User: A loop proline lies beside a helix of leucines, alanines and charged residues on my target, a nucleotidyltransferase domain-containing protein from Thiohalorhabdus denitrificans. How does my nanobody meet this site?

Target: MVRTIASSPGQPIPERVQEVALLAAAAVREELGPGARVVWFGSWPRGQARPRSDLDLGVERDPAISPGELAKARERLEDLPTLYSVDLVDLGEAGPTLREEVEREGMAL

Starting nanobody: QVQLQESGGGLVQAGGSLRLSCAASGSISRFYLVGWYRQAPGKQREFVAISSGGVAAYAGSVKGRFTISRDNAKNTVYLQMNSLEPEDTAVYYCNVFFGSDDYWGQGTQVTVSA

Here is the predicted structure of the unmutated complex.
């Protein structure tokens, strides 16, 4: 069970970074639909991020995300006016190691 | 430099609606993040809504009730607040942000009576 954005070990995630993550999730859902589940994972939720670390988002949906849809979602993310790079991973295509990391350390968006 | 001026606050009964406006000096590029924040007495300022490029995100407490929008021709950002609750009582601040540019308005008071 992933935790919510309000729960963070160690130093709190800066409020602006949290807001960018929420906007990025909204951008993903604009392309993939409101049923897309978006999870924030990687160095920010682990409390290990540097000030300009990338934001890593995972997404999954039923029915599965097509390569074309994923590409459009990534393009939408690139257009966001933020200093942070946002990487998007299709969790439906992820191997068990990554899926376990997301379940253990991810934050639902 | 962008200067922001909020308006539209006031007193409203619970269940009512208000629309806040935030007029900006000069043009707001479509690449700026625009946002609304609020601060209730004795609390820290909290996030309400942000938007860019037609995409918007909301705090969980206001999702489904509040809508951020903007009119680029008028250089104005809006917050439509519906189904207001006493817990929405706060000073509401407009924000425009890109890179190191971070501009805030002076705030407008919203008071929701039971």
């Amino acid at each position: 069970m992933v935790r919510t954005i309000a729960s963070s070990p160690g130093q709190p995630i800066p409020e602006r970074v949290q807001e960018v993550a929420l906007l990025a999730a909204a951008a993903v859902r604009e392309e993939l639909g409101p049923g897309a589940r978006v999870v924030w994972f990687g160095s920010w939720p682990r409390g290990q991020a540097r000030p300009r670390s990338d934001l890593d988002l995972g997404v999954e949906r039923d029915p599965a995300i097509s390569p074309g849809e994923l590409a459009k979602a990534r393009e939408r993310l690139e257009d966001l006016p933020t200093l942070y790079s946002v990487d998007l991973v299709d969790l439906g295509e992820a191997g068990p190691t990554l899926r376990e990391e997301v379940e253990r350390e991810g934050m639902a968006l | 430099q962008v200067q922001l001026q909020e308006s539209g606050g006031g007193l409203v009964q619970a269940g009512g609606s208000l629309r806040l406006s935030c007029a900006a000096s000069g043009s707001i590029s479509r690449f700026y993040l625009v946002g609304w924040y609020r601060q209730a007495p004795g609390k820290q300022r909290e996030f309400v809504a942000i938007s860019s490029g037609g995409v918007a995100a909301y705090a969980g407490s206001v999702k489904g009730r509040f809508t951020i929008s903007r009119d680029n021709a008028k250089n104005t950002v809006y917050l439509q607040m519906n189904s207001l609750e006493p817990e929405d009582t706060a000073v509401y601040y407009c924000n425009v942000f890109f890179g190191s540019d971070d501009y805030w308005g002076q705030g407008t008071q919203v008071t929701v009576s039971a």

Advisor: That proline, Pro81, touches the binder's Leu33, Ser52 and Phe98, with each chain numbered sequentially. In CDR2, Ile50, Val55 and Ala57 cover the target helix from Glu19 to Glu30. Framework residues Tyr37 and Phe47 meet target Glu19, while CDR3's Phe97 and Asp102 engage target Arg16. Every structure and effect on binding here comes from computation rather than experiment.

User: What do Y32N, S52H and G53R do?

Advisor: Predicted affinity increases, and this variant becomes the running best. Where Ser52 only rests against Pro81, His52 also packs against target Asp79 and Leu80 and hydrogen-bonds to Arg76, including through backbone. Arg53 adds a salt bridge to Asp79, though near the like-charged Arg76, and CDR1's Asn32 gives up a faint touch on Pro81. The broader CDR2 contact probably helps, but no swap is isolated.

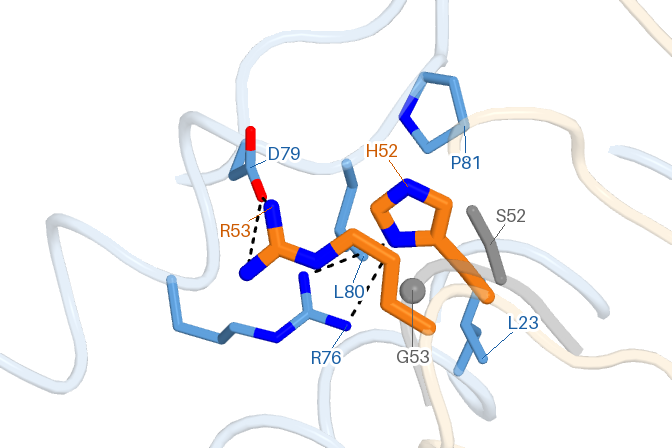
S52H and G53R beside target Arg76, Asp79 and Pro81, with old side chains gray, new ones orange and target residues blue. In every panel, a dashed line is a polar contact in that particular model; the discussion ignores those that don't recur across predictions.

User: Building on that, what about F31V, H52Y and Y58D?

Advisor: The variant ranks far worse, with no reliable bound structure. Tyrosine may be too large for His52's niche by target Arg76. However, Phe31 and Tyr58, which graze target Pro81 and Leu22, also change, so the cause is uncertain.

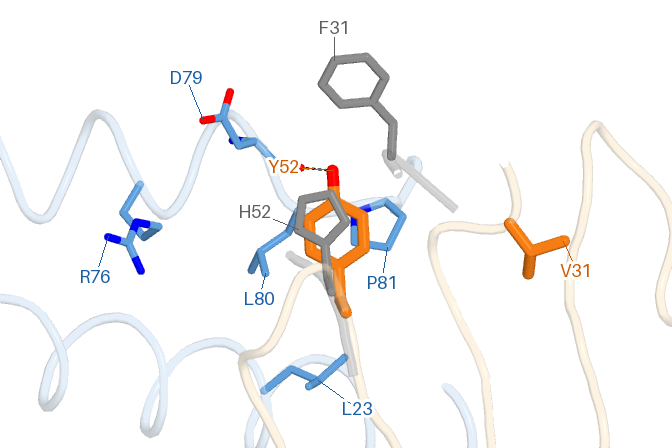
H52Y and F31V with target Arg76, Asp79, Leu80 and Pro81.

User: And L33I, A56L and A57L?

Advisor: These come out far behind in the prediction. Ile33 packs against target Leu23 and Pro81, Leu56 grazes Ala26, and Leu57 stays on Leu22. Binder Asn95 gains a hydrogen bond to Arg16, but Phe47 loses its hydrogen bond to target Glu15 and its packing on Glu19, while Ile50 leaves Leu23. The added bulk may shift the binder on the helix.

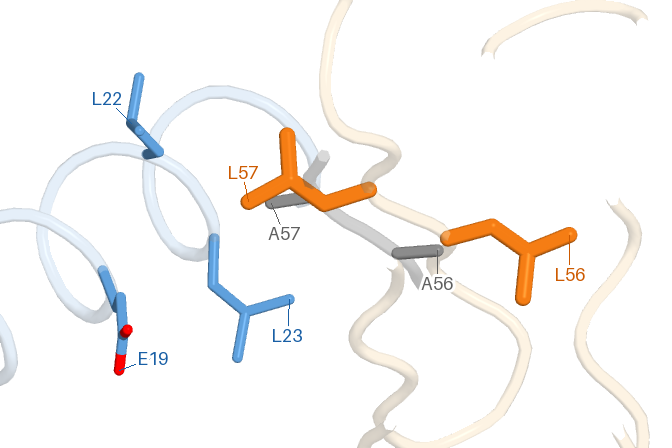
A57L and A56L with target Glu19, Leu22 and Leu23.

User: How do L33V, S51G and D102Y fare?

Advisor: They rank far worse, and the model cannot place the binder confidently. Leu33 and Ser51 touch the target only lightly, whereas Asp102 forms a salt bridge with Arg16 that neutral tyrosine cannot make. That loss plausibly contributes.

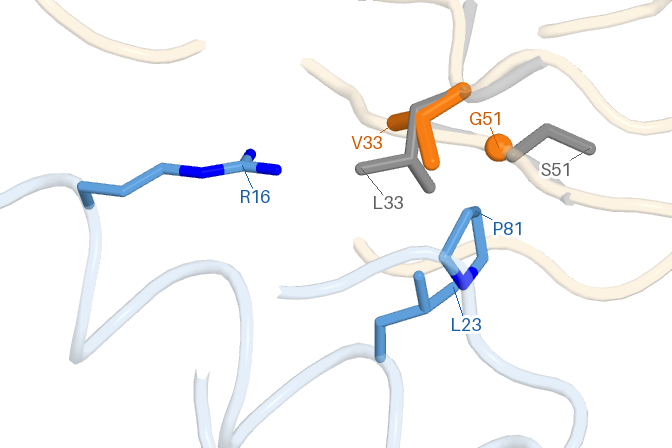
L33V and S51G with target Arg16, Leu23 and Pro81.

User: What about D101E alone?

Advisor: It is predicted to bind more tightly and is carried forward. This CDR3 swap lengthens the side chain and keeps its charge. Neither residue holds a steady target contact, so the contacts don't explain the gain.

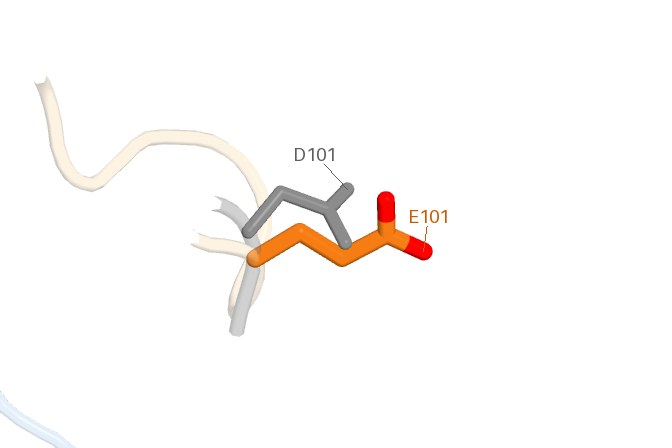
D101E, with no target residue near enough to draw.

User: What happens with F31L, L33F and A57V?

Advisor: The variant ranks far worse and yields no dependable complex. Ala57 sits against target Leu22 and Leu23, and Leu33 brushes Arg16, Leu23 and Pro81. Enlarging both may crowd the interface, though F31L could also matter.

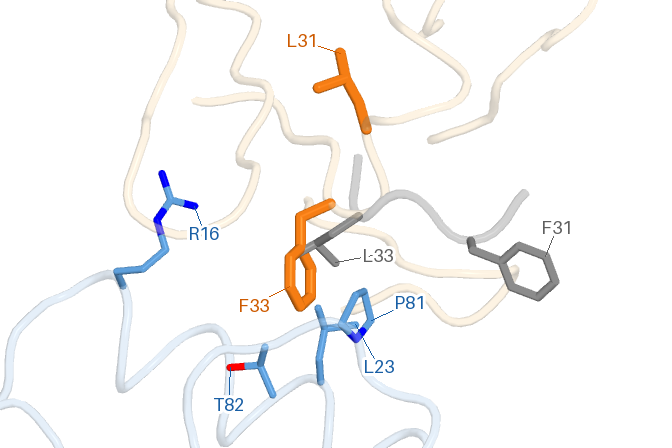
L33F and F31L with target Arg16, Leu23, Pro81 and Thr82.

User: And S29F, F31G and G54S?

Advisor: This set comes out ahead in the prediction and becomes the running best. In CDR2, Ser54 hydrogen-bonds to target Glu30, where glycine has no stable contact. In CDR1, position 29 stays off the target and position 31 still grazes Pro81. A small hydroxyl suits a carboxylate partner, making the new bond a plausible but unisolated cause.

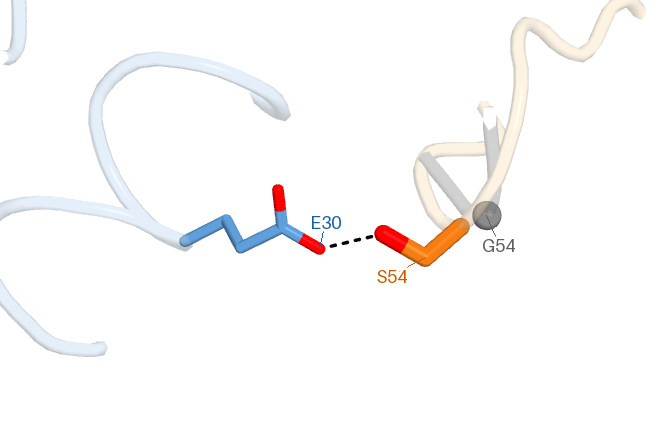
G54S with target Glu30.

User: What does D102E do?

Advisor: Predicted affinity decreases. Despite its identical charge, Glu102 loses the salt bridge to target Arg16, and binder Phe97 comes off target Leu83. The pairing seems to depend on aspartate's shorter reach.

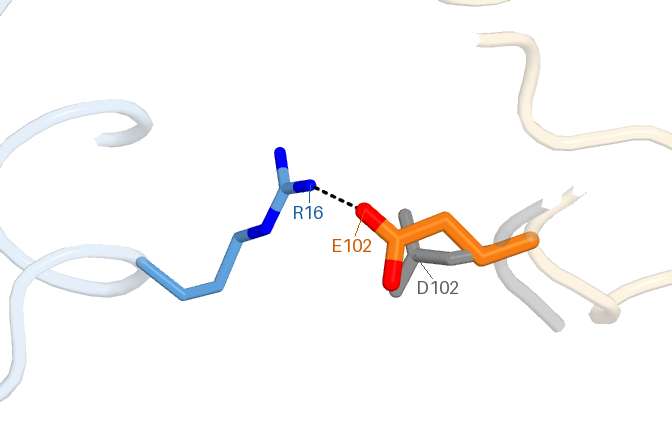
D102E with target Arg16.

User: How about N32D, V55I and S100F?

Advisor: This variant is predicted to bind more weakly. Ile55 keeps valine's contacts with target Leu23, Ala26, Ala27 and Glu30 and adds Arg76. CDR3's Phe100 settles on Leu83, but Phe97 loses that contact, and Asp32 no longer brushes Pro81. The new packing may come at the expense of the old, though no single swap can be blamed.

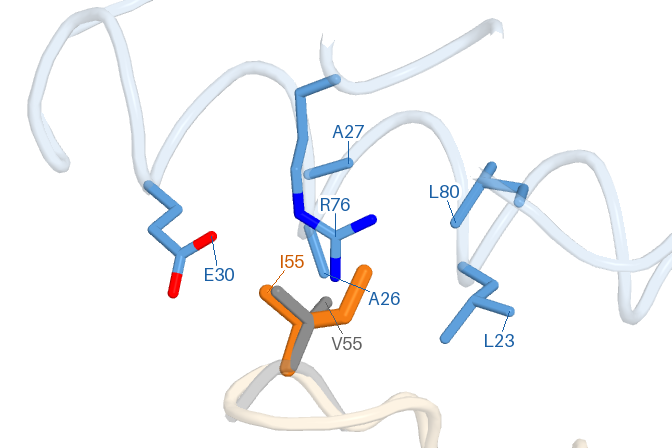
V55I with target Leu23, Ala26, Ala27, Glu30 and Arg76.

User: What of S51A, Y58F and S100G?

Advisor: The ranking is about the same, so the running best stays. Ala51 and Phe58 keep the light CDR2 contacts with target Leu23 and Leu22, while Gly100 drops a faint one with Leu83. The three removed hydroxyls appear to contribute little.

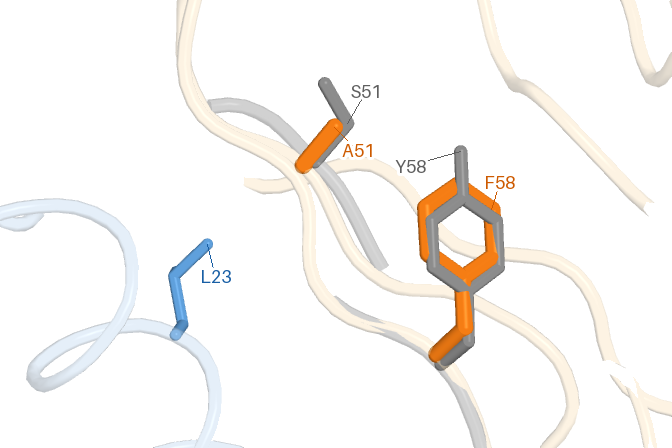
Y58F and S51A with target Leu23.

User: And D102S?

Advisor: It ranks worse. Serine is short but uncharged, so the salt bridge to target Arg16 disappears. Binder Phe97 again leaves Leu83, although Ala57 gains contact with Leu23. Together with D102E, this suggests that both charge and length matter.

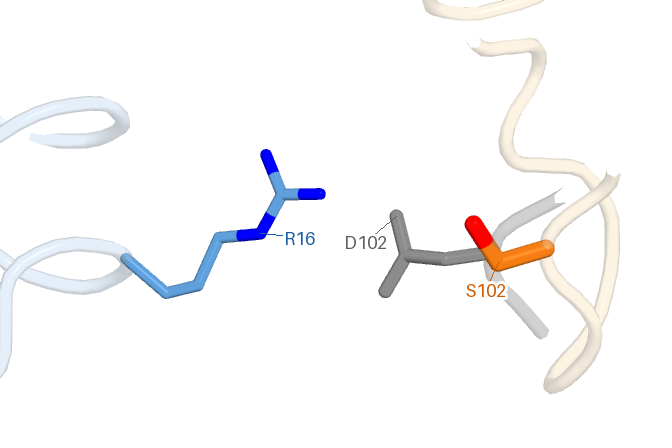
D102S with target Arg16.

User: What does S100A do?

Advisor: Predicted affinity is essentially unchanged, and the swap is not kept. Alanine skims target Leu83 just as serine does, again suggesting a dispensable hydroxyl.

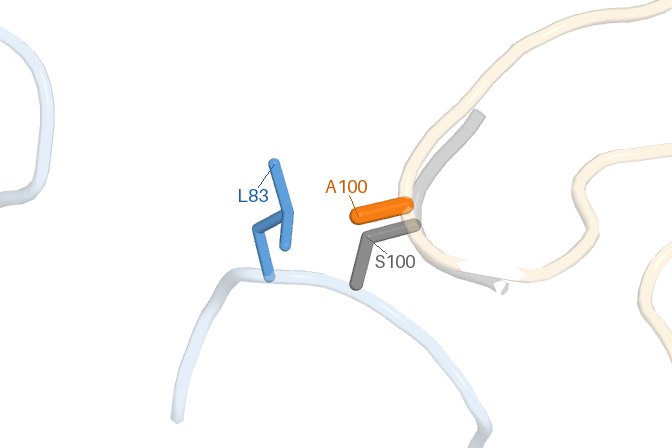
S100A with target Leu83.

User: How does V55W fare?

Advisor: It comes out far behind in the prediction, with no trustworthy placement. Val55 nestles against target Ala26 and Ala27, between Leu23 and Glu30. Tryptophan's double ring probably cannot fit so close to the helix.

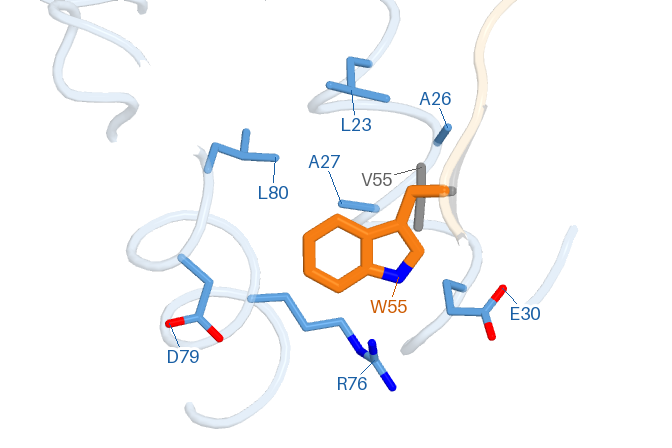
V55W with target Leu23, Ala26, Ala27 and Glu30.

User: And V55W together with S100Y and D102E?

Advisor: That also ranks far worse, and the binding arrangement is again uncertain. Two of these swaps are unfavorable alone, one replacing the valine on the helix and the other breaking the bridge to target Arg16. Tyr100 does not rescue them.

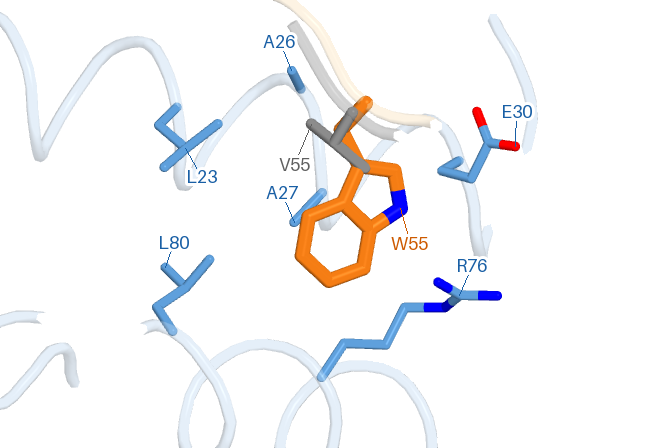
V55W with target Leu23, Ala26, Ala27, Glu30, Arg76 and Leu80.

User: What about the reversal R53G?

Advisor: It ranks about level, and Arg53 stays. Glycine loses the salt bridge to target Asp79 but also removes a positive charge near Arg76, so the effects may cancel. This points toward His52 as the likelier source of the earlier gain, without proving it.

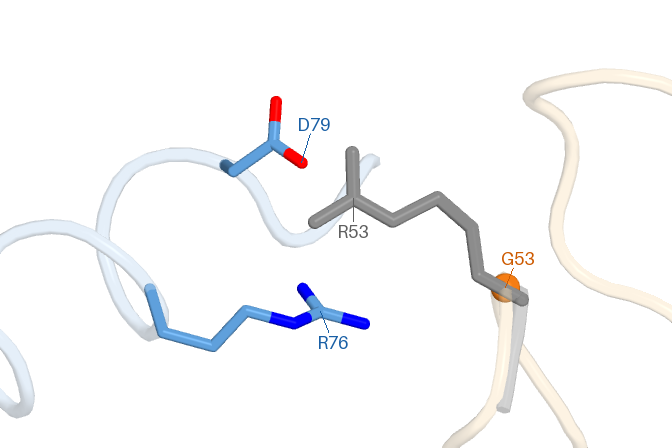
R53G with target Arg76 and Asp79.

User: What happens with S100R?

Advisor: The prediction hardly moves, so Ser100 remains. Arginine packs more fully against target Leu83 but approaches the target's own Arg52, where repulsion may offset the benefit.

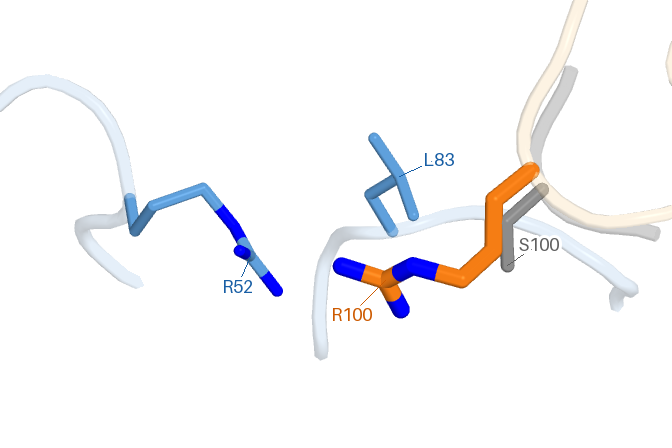
S100R with target Arg52 and Leu83.

User: Which design is best overall?

Advisor: The one carrying S29F, F31G, Y32N, S52H, G53R, G54S and D101E. It ranks far better than the start, with a confidently predicted interface.

Final nanobody: QVQLQESGGGLVQAGGSLRLSCAASGSIFRGNLVGWYRQAPGKQREFVAISHRSVAAYAGSVKGRFTISRDNAKNTVYLQMNSLEPEDTAVYYCNVFFGSEDYWGQGTQVTVSA

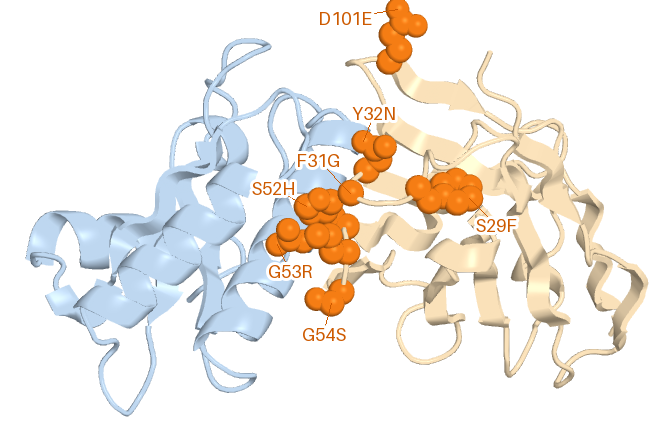
The final complex, with the target pale blue, the binder pale orange and side chains that differ from the start as orange spheres.

User: What does this target want from a binder?

Advisor: The predictions favor compact hydrophobic side chains along the target helix: Ile50 on Leu23, Val55 over Ala26 and Ala27, and Ala57 on Leu22. Aromatic residues flank them, with Tyr37 and Phe47 at target Glu19 and Phe97 on Pro81 and Leu83, though no variant changes those three.

They also favor well-fitted polar partners. Asp102 opposite target Arg16 has the clearest support, while His52 at Arg76 and Ser54 at Glu30 arrive only in combined swaps. Glu101 is preferred for no visible reason, position 53 accepts arginine or glycine, and position 100 tolerates serine, alanine or arginine. The predictions argue against tryptophan at 55, against lengthening or neutralizing Asp102 and, less certainly, against replacing Leu33 or adding bulk at 52 and 57.